A tryptophan set in a loop, with its broad aromatic ring, is the most distinctive residue of this site on a bacterial YdhG-like domain-containing protein. The binder is a nanobody, whose three variable loops are called CDR1, CDR2 and CDR3.

Target sequence: MKSPKFNSVEEYLASLDPTKERTLRSVIDLILTQFPELESKMSWNVPNIHRNGKYVVGVCAYKHHLTFSPWSFRVIENFKVRLGKFVLFKNCFQIPVDWEIDEELVKDLVRARLAELD

Starting nanobody: QVQLVESGGGLVQAGGSLRLSCAASGFTSDHYVFHWYRQAPGKEREWVAAISTFDGSTHYADSVKGRFTISRDNAKNTVYLQMNSLKPEDTAVYYCNVEILVGPFHIKEYWGQGTQVTVSA

Modelled complex:
């Protein structure tokens, strides 16, 4: 089935069941609070976080899990040990829909991606 | 076209073992994740185990850790679930699932038709 088109991050989040919405909103809010130079917007019909037009983080929801991408193969590779409990793809990893957010991991992933862009 | 066919289900007594197989065809990528899910009557489908083709790692739900083992035979393009020390609460239809990385980080998934596992007391 094709997903409906979403015009804003808020519209995307509001389309999710409450557990997924809460988790993804918490991840996005953590990042925007800790890195105030970043902004969120829709790209690829899912929420993304950018610095000056460059992709930093992408997130999306699936039926049984969520996905977090730091937009970098190298960041995923460098974090393999810390990501050891997650199912990995080369550029993203899967998180539970009701994840108890590891705030330090999220912040460190963002810092690593930002360092690549500098 | 990706197709997944499960087999190996059946009736077994508590404490017994079964080996499920998932024969996969139509794969042309180096970045798949295979999953097993299960669904008991009247319950939602739940995740059981995963094996990533990216790094070969395996992952398990807490309810099956130490009892179930997911593995893969690359030559036959087949994924297995070895289920030991089975309990009546393991009774379910077991589904094979593959997730293929497409686009920047988007996933396309495919499901098998399922195989019944029944564990009697």
């Amino acid at each position: 089935m094709k997903s409906p088109k979403f015009n804003s991050v808020e519209e995307y989040l509001a389309s999710l069941d409450p557990t997924k919405e809460r988790t993804l909103r918490s991840v996005i809010d953590l990042i925007l609070t800790q890195f105030p130079e970043l902004e969120s917007k829709m790209s690829w019909n899912v929420p993304n976080i950018h610095r000056n037009g460059k992709y930093v983080v992408g997130v999306c929801a699936y039926k049984h899990h969520l996905t977090f991408s730091p937009w970098s193969f190298r960041v995923i590779e460098n974090f393999k040990v810390r990501l050891g409990k997650f199912v990995l793809f080369k550029n993203c990893f899967q998180i539970p829909v009701d994840w108890e957010i590891d705030e330090e991991l999220v912040k460190d992933l963002v810092r690593a991606r930002l360092a690549e862009l500098d | 076209q990706v197709q997944l066919v499960e087999s190996g289900g059946g009736l077994v007594q508590a404490g017994g073992s079964l080996r499920l197989s998932c024969a996969a065809s139509g794969f042309t990528s180096d970045h798949y994740v295979f999953h097993w899910y299960r669904q008991a009557p009247g319950k939602e489908r739940e995740w059981v185990a995963a094996i990533s083709t990216f790094d070969g790692s395996t992952h398990y739900a807490d309810s099956v850790k130490g009892r179930f083992t997911i593995s893969r035979d690359n030559a036959k393009n087949t994924v297995y679930l070895q289920m030991n020390s089975l309990k009546p609460e393991d009774t379910a239809v077991y589904y094979c699932n593959v997730e293929i990385l497409v686009g920047p980080f988007h996933i396309k998934e495919y499901w098998g038709q399922g195989t019944q596992v029944t564990v009697s007391a």

Every effect described here rests on a computed assessment of a predicted interface, so neither structures nor outcomes are measured. Each variant is made from the working design, the best one so far, and compared with it. A substitution carries forward only where this is stated.

## Position 33 in CDR1

What does V33L do to the starting nanobody, which has no reliable modelled placement and so no trustworthy contacts for Val33? The variant is predicted to bind worse. Its placement is also uncertain, so contacts offer no explanation.

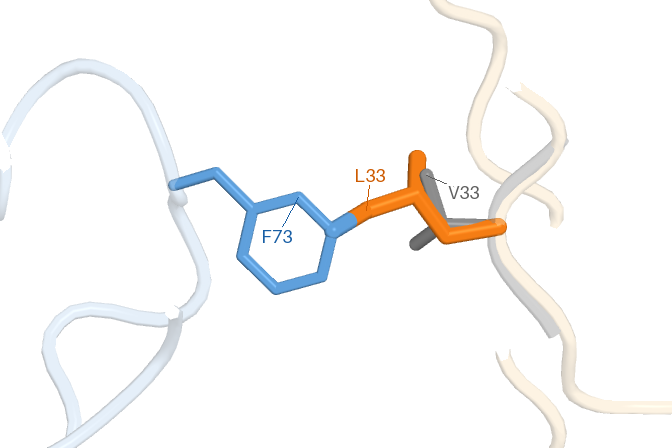
V33L near target Phe73, with the old binder laid onto the new pose, the old side chain gray, the new one orange and the target blue. Here and below, any dashes link polar atoms that lie close in one sampled model; the text goes by what most predictions agree on, which may be fewer bonds.

## Position 54 in CDR2

Binder Phe54 likewise has no dependable contacts, so what happens when F54G removes its ring? The substitution is predicted to be damaging. The complex remains poorly defined, leaving the cause unknown.

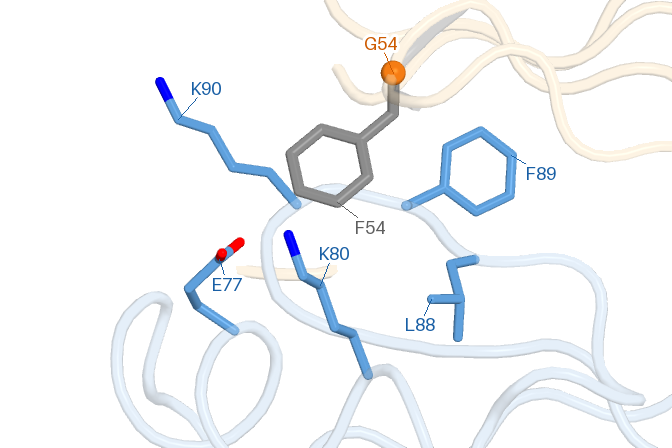
F54G with target Glu77, Lys80, Leu88, Phe89 and Lys90.

## Position 35 in CDR1

How does H35Q fare, exchanging a histidine with no assignable partners for a flexible amide? It is predicted to bind far better and becomes the working design. The nanobody now takes a definite position, with Gln35 just grazing target Gln94. So faint a contact hardly explains the gain, though glutamine may fit this spot more easily than a rigid ring.

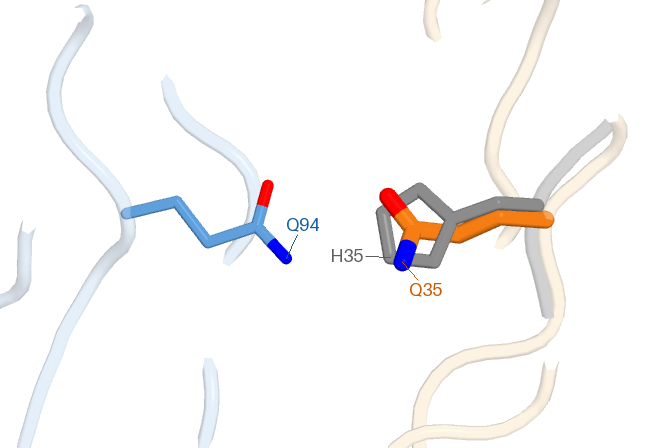
H35Q with target Gln94.

## Position 101 in CDR3

Binder Leu101 rests against target Phe89 and Lys90; what follows when L101M gives it an unbranched side chain? Predicted binding is far worse. The nanobody no longer has a reliable placement, so any role for methionine's extra flexibility is conjecture.

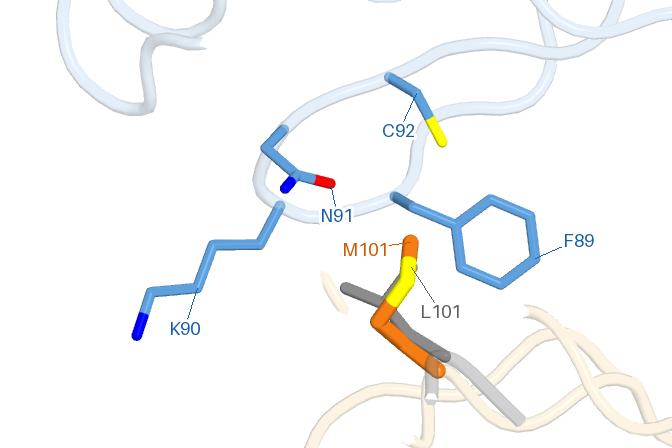
L101M with target Phe89, Lys90, Asn91 and Cys92.

## Position 31 in CDR1

What is the effect of H31N, where the binder's histidine leans on target Lys90? It is predicted to be advantageous and joins H35Q in the working design. Asn31 still lies against Lys90 and adds a hydrogen bond to its backbone, although binder Leu101 loses touch with that lysine. The short amide probably suits the exposed backbone of this target loop.

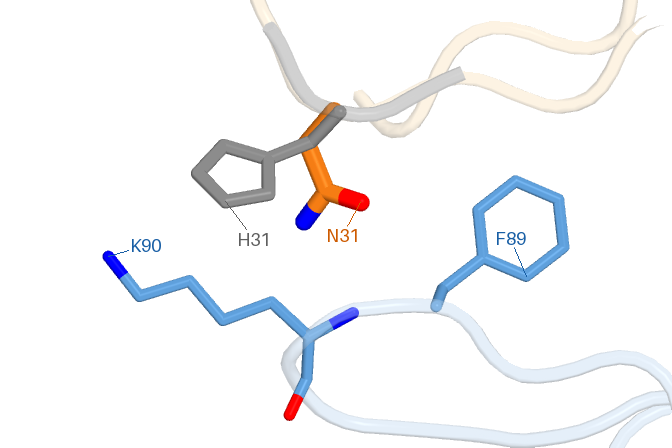
H31N with target Phe89 and Lys90.

## Position 106 in CDR3

Binder His106 packs against target Trp44 and hydrogen-bonds to its backbone; how does the larger ring of H106Y compare? This variant is predicted to bind worse. Tyr106 gives up Trp44 and only brushes target Tyr62. Its hydroxyl probably sits too far out to replace histidine's backbone bond.

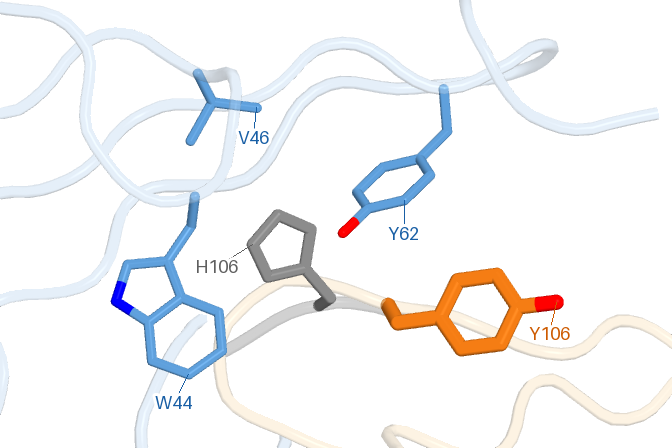
H106Y with target Trp44, Val46 and Tyr62.

## Position 52 in CDR2

What comes of S52T, which adds a methyl group to a serine hydrogen-bonded to the backbone of target Leu88? The addition is predicted to be damaging. Thr52 touches target Val87 and Leu88, but the hydrogen bond is gone. Branching may turn the hydroxyl away, at a cost the new packing does not repay.

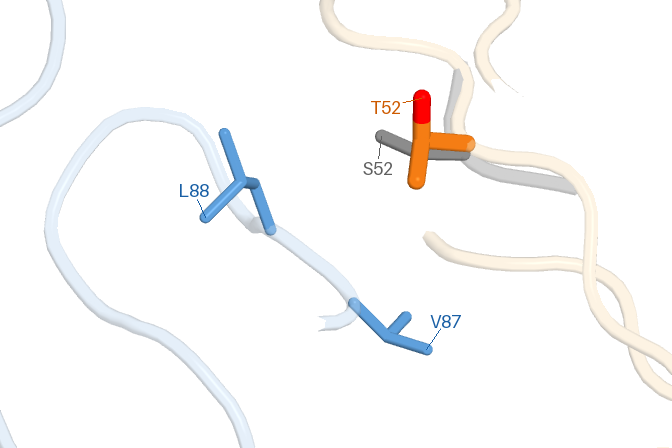
S52T with target Val87 and Leu88.

## Position 50 in CDR2

Binder Ala50 meets target Val87 with just a methyl group, so what does the bulkier A50I do? The nanobody is predicted to bind far worse. No dependable arrangement of the complex remains. Isoleucine matches valine's hydrophobic character, but there is probably too little room for it.

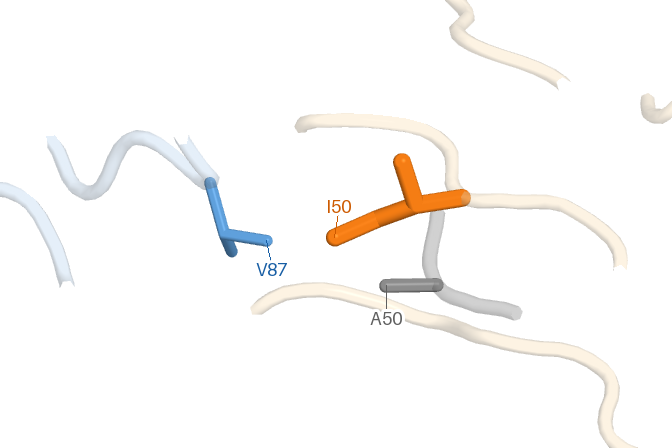
A50I with target Val87.

## Position 33 revisited

Now that binder Val33 sits against target Val87 and Phe89, how does V33L fare? It is predicted to be severely damaging, and the nanobody's position becomes uncertain. Leucine has fared worse in both backgrounds, which suggests that valine's shorter shape matters beyond simple hydrophobicity.

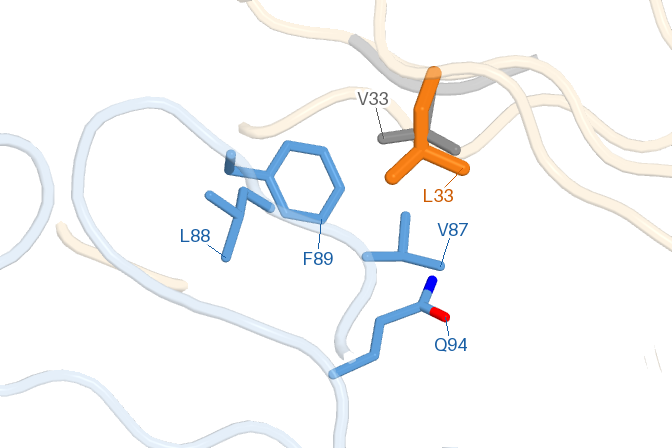
V33L with target Val87, Leu88, Phe89 and Gln94.

## Position 99 in CDR3

Binder Glu99 hydrogen-bonds to target His65 and Gln94 and lies against His65 and Phe89; what if E99D shortens it while keeping the charge? Much worse binding is predicted. Asp99 retains Phe89 and the bond to Gln94 but loses His65, while binder Phe54 parts from target Leu88. Glutamate's length seems necessary to bridge the polar partners.

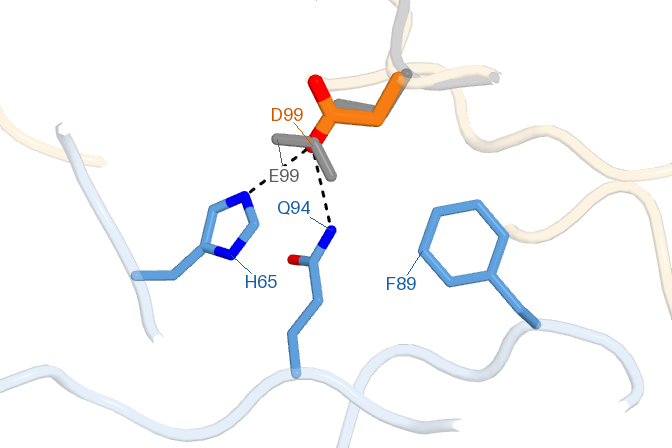
E99D with target His65, Phe89 and Gln94.

## Position 105 in CDR3

What does F105I do where the binder's phenylalanine nestles among target Val46, Gly58, Ser69, Trp71 and Cys92? The variant is predicted to bind far better, and F105I enters the working design alongside H31N/H35Q. Ile105 gives up Cys92, keeps the other neighbours and gains target Trp44. A compact, branched side chain may fit this largely hydrophobic patch better than a flat ring.

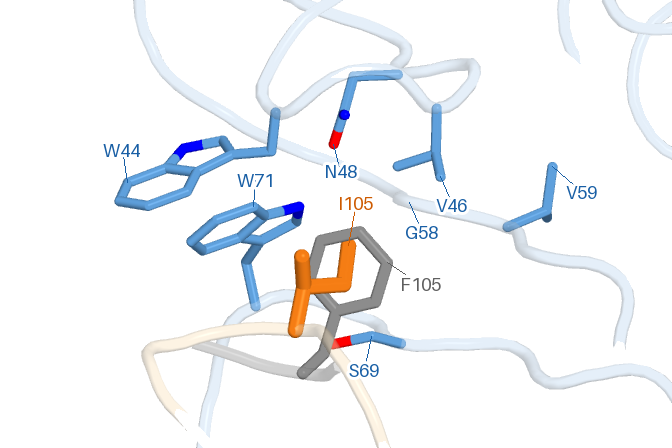
F105I with target Trp44, Val46, Asn48, Gly58, Val59, Ser69 and Trp71.

## Position 99 revisited

How does the hydrophobic E99V compare with a glutamate that bonds to target His65 and Gln94 and touches Phe89? It is predicted to be highly damaging. Val99 keeps only Phe89. Binder Arg45 gains contact with target His64, but binder Asn31, Leu101 and Ile105 lose contacts with target Asn91, Phe89 and Trp44, respectively. Valine's side chain cannot hydrogen-bond, and losing the polar bridge appears to shift the wider interface.

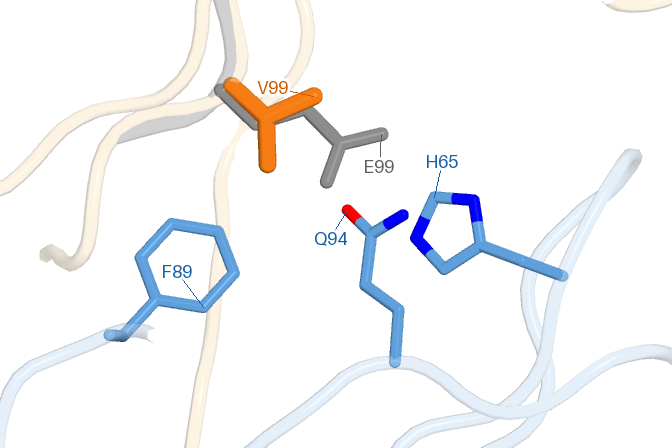
E99V with target His65, Phe89 and Gln94.

## Position 31 revisited

Binder Asn31 now touches target Phe89 and Lys90 and hydrogen-bonds to Asn91 and the Lys90 backbone; what happens with N31G? Predicted binding is worse. Gly31 makes no lasting contact, binder Asp30 loses its salt bridge to Lys90, and binder Leu101 leaves Phe89. The asparagine probably both grips this target loop and steadies the contacts around it.

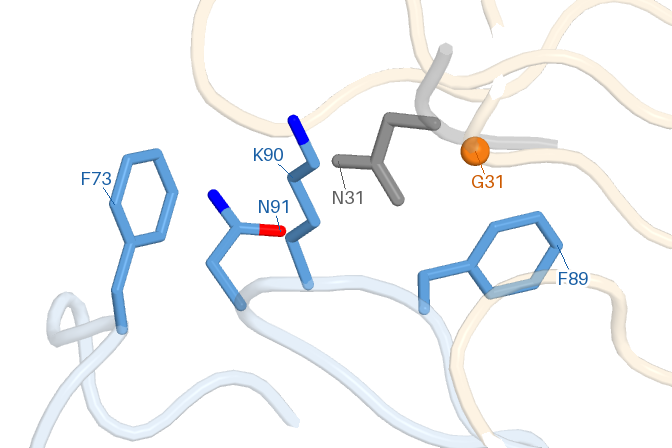
N31G with target Phe73, Phe89, Lys90 and Asn91.

## Position 106 revisited

What does H106R change, putting a long cation in place of the histidine that touches target Trp44 and bonds to its backbone? It is predicted to be tolerated, with no clear gain, so histidine stays. Arg106 keeps the backbone bond without the packing, and binder Ile105 loses contact with target Trp44 and Gly58. Set beside H106Y, this suggests that the hydrogen bond matters more than a ring.

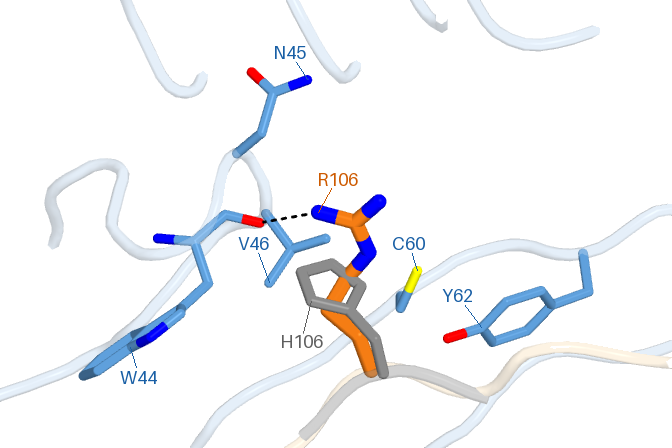
H106R with target Trp44, Asn45, Val46, Cys60 and Tyr62.

## Position 54 revisited

Binder Phe54 now lies across target Glu77, Lys80, Leu88 and Lys90; how does the smaller F54L compare? It is predicted to bind about as well, and the working design is unchanged. Leu54 keeps these partners except Glu77, so that contact and the aromatic ring both seem dispensable.

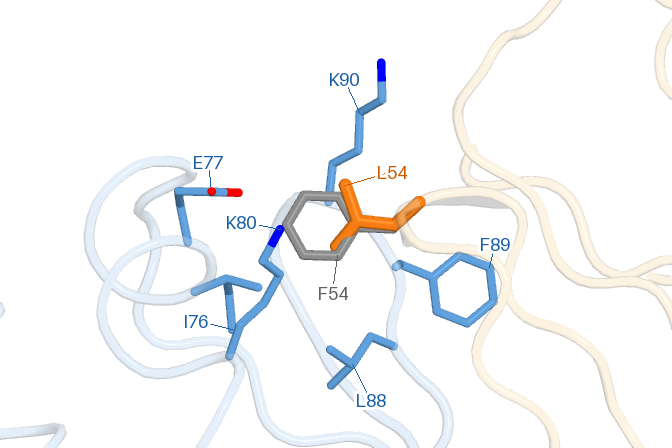
F54L with target Ile76, Glu77, Lys80, Leu88, Phe89 and Lys90.

## Position 55 in CDR2

What follows the charge reversal D55R, at an aspartate that only skims target Leu88? Predicted binding hardly changes, and aspartate is retained. Arg55 finds no consistent partner on the target, so this position probably lies too near the rim for its charge to matter.

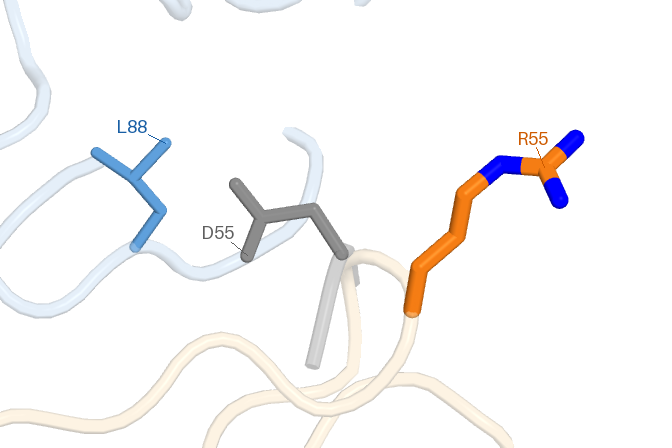
D55R with target Leu88.

## Position 101 revisited

With binder Leu101 resting on target Phe89, what does the polar aromatic side chain of L101Y bring? The substitution is predicted to be tolerated but brings no advantage and is not kept. Tyr101 instead touches and hydrogen-bonds to target Asn91. Meanwhile binder Pro104 loses its backbone bond to Asn91, and binder His106 its packing against target Trp44. Gains and losses may cancel, though the contacts do not show why methionine fares so much worse.

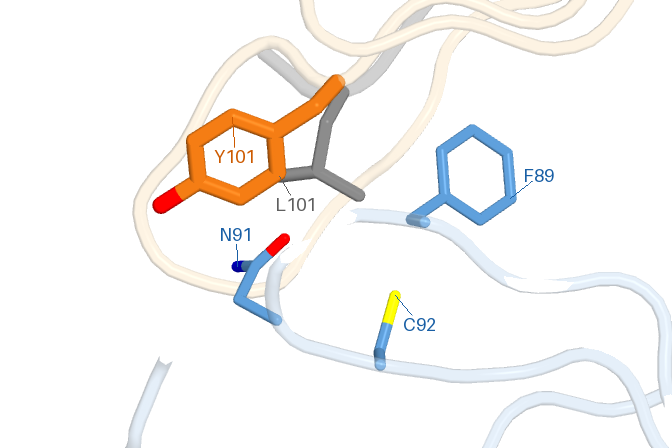
L101Y with target Phe89, Asn91 and Cys92.

## Glycine at position 54

What does F54G do in the present working design, where the ring contacts target Glu77, Lys80, Leu88 and Lys90? The variant is predicted to bind about the same, and phenylalanine stays. Gly54 has no persistent target contact, while binder Asp30 gains a backbone hydrogen bond to Lys90 that may compensate. The same substitution is predicted to be damaging in the starting nanobody, so its effect appears to depend on the surrounding sequence.

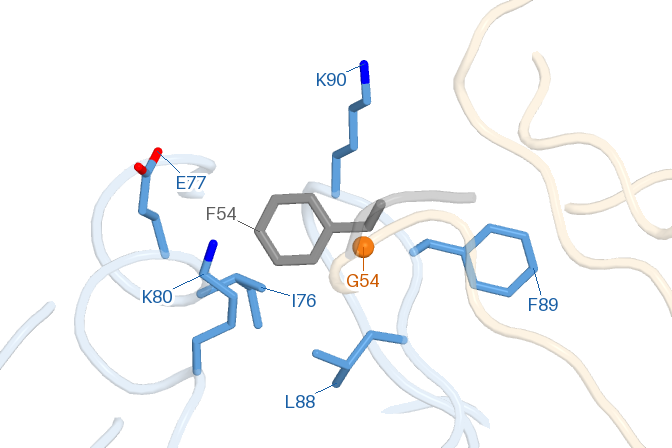
F54G with target Ile76, Glu77, Lys80, Leu88, Phe89 and Lys90.

## What the predictions favor

The best design overall is H31N/H35Q/F105I. It is predicted to bind far better than the starting nanobody, with a confidently modelled interface.

Final sequence: QVQLVESGGGLVQAGGSLRLSCAASGFTSDNYVFQWYRQAPGKEREWVAAISTFDGSTHYADSVKGRFTISRDNAKNTVYLQMNSLKPEDTAVYYCNVEILVGPIHIKEYWGQGTQVTVSA

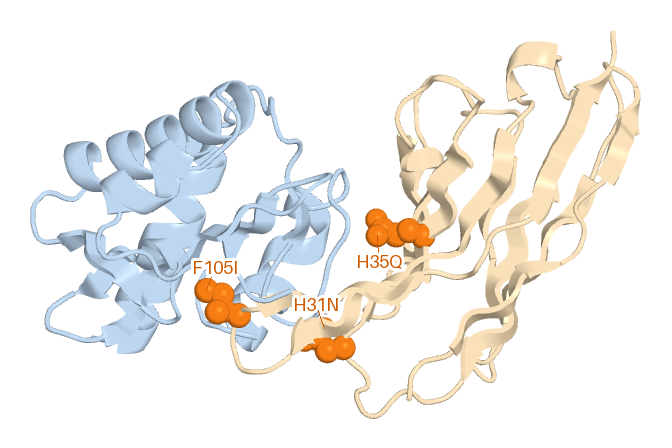
The whole final complex, with the target pale blue, the binder pale orange and the side chains of H31N/H35Q/F105I as orange spheres.

Along the target loop from Val87 to Asn91, the predictions favor small, closely fitting binder residues. Val33 and Ala50 supply hydrophobic packing, while Asn31 and Ser52 hydrogen-bond to the target's backbone. Nearby, they favor binder Gln35, which in the final model hydrogen-bonds to target Gln94, and binder Glu99, which is long enough to bridge target His65 and Gln94.

Around target Trp44 and Trp71, the preference is for a compact, branched hydrophobic residue at binder position 105 and a side chain at 106 that can bond to the Trp44 backbone, as histidine or arginine does. Binder Asp30, Tyr37, His59, Pro104 and Ile107 also make modelled contacts, but no variant tests them.

Binder positions 54 and 55 appear permissive once the interface is established, and 101 accepts leucine or tyrosine. The predictions argue against extra bulk at 33, 50 or 52, a shorter or nonpolar residue at 99, glycine at 31, methionine at 101 and tyrosine at 106.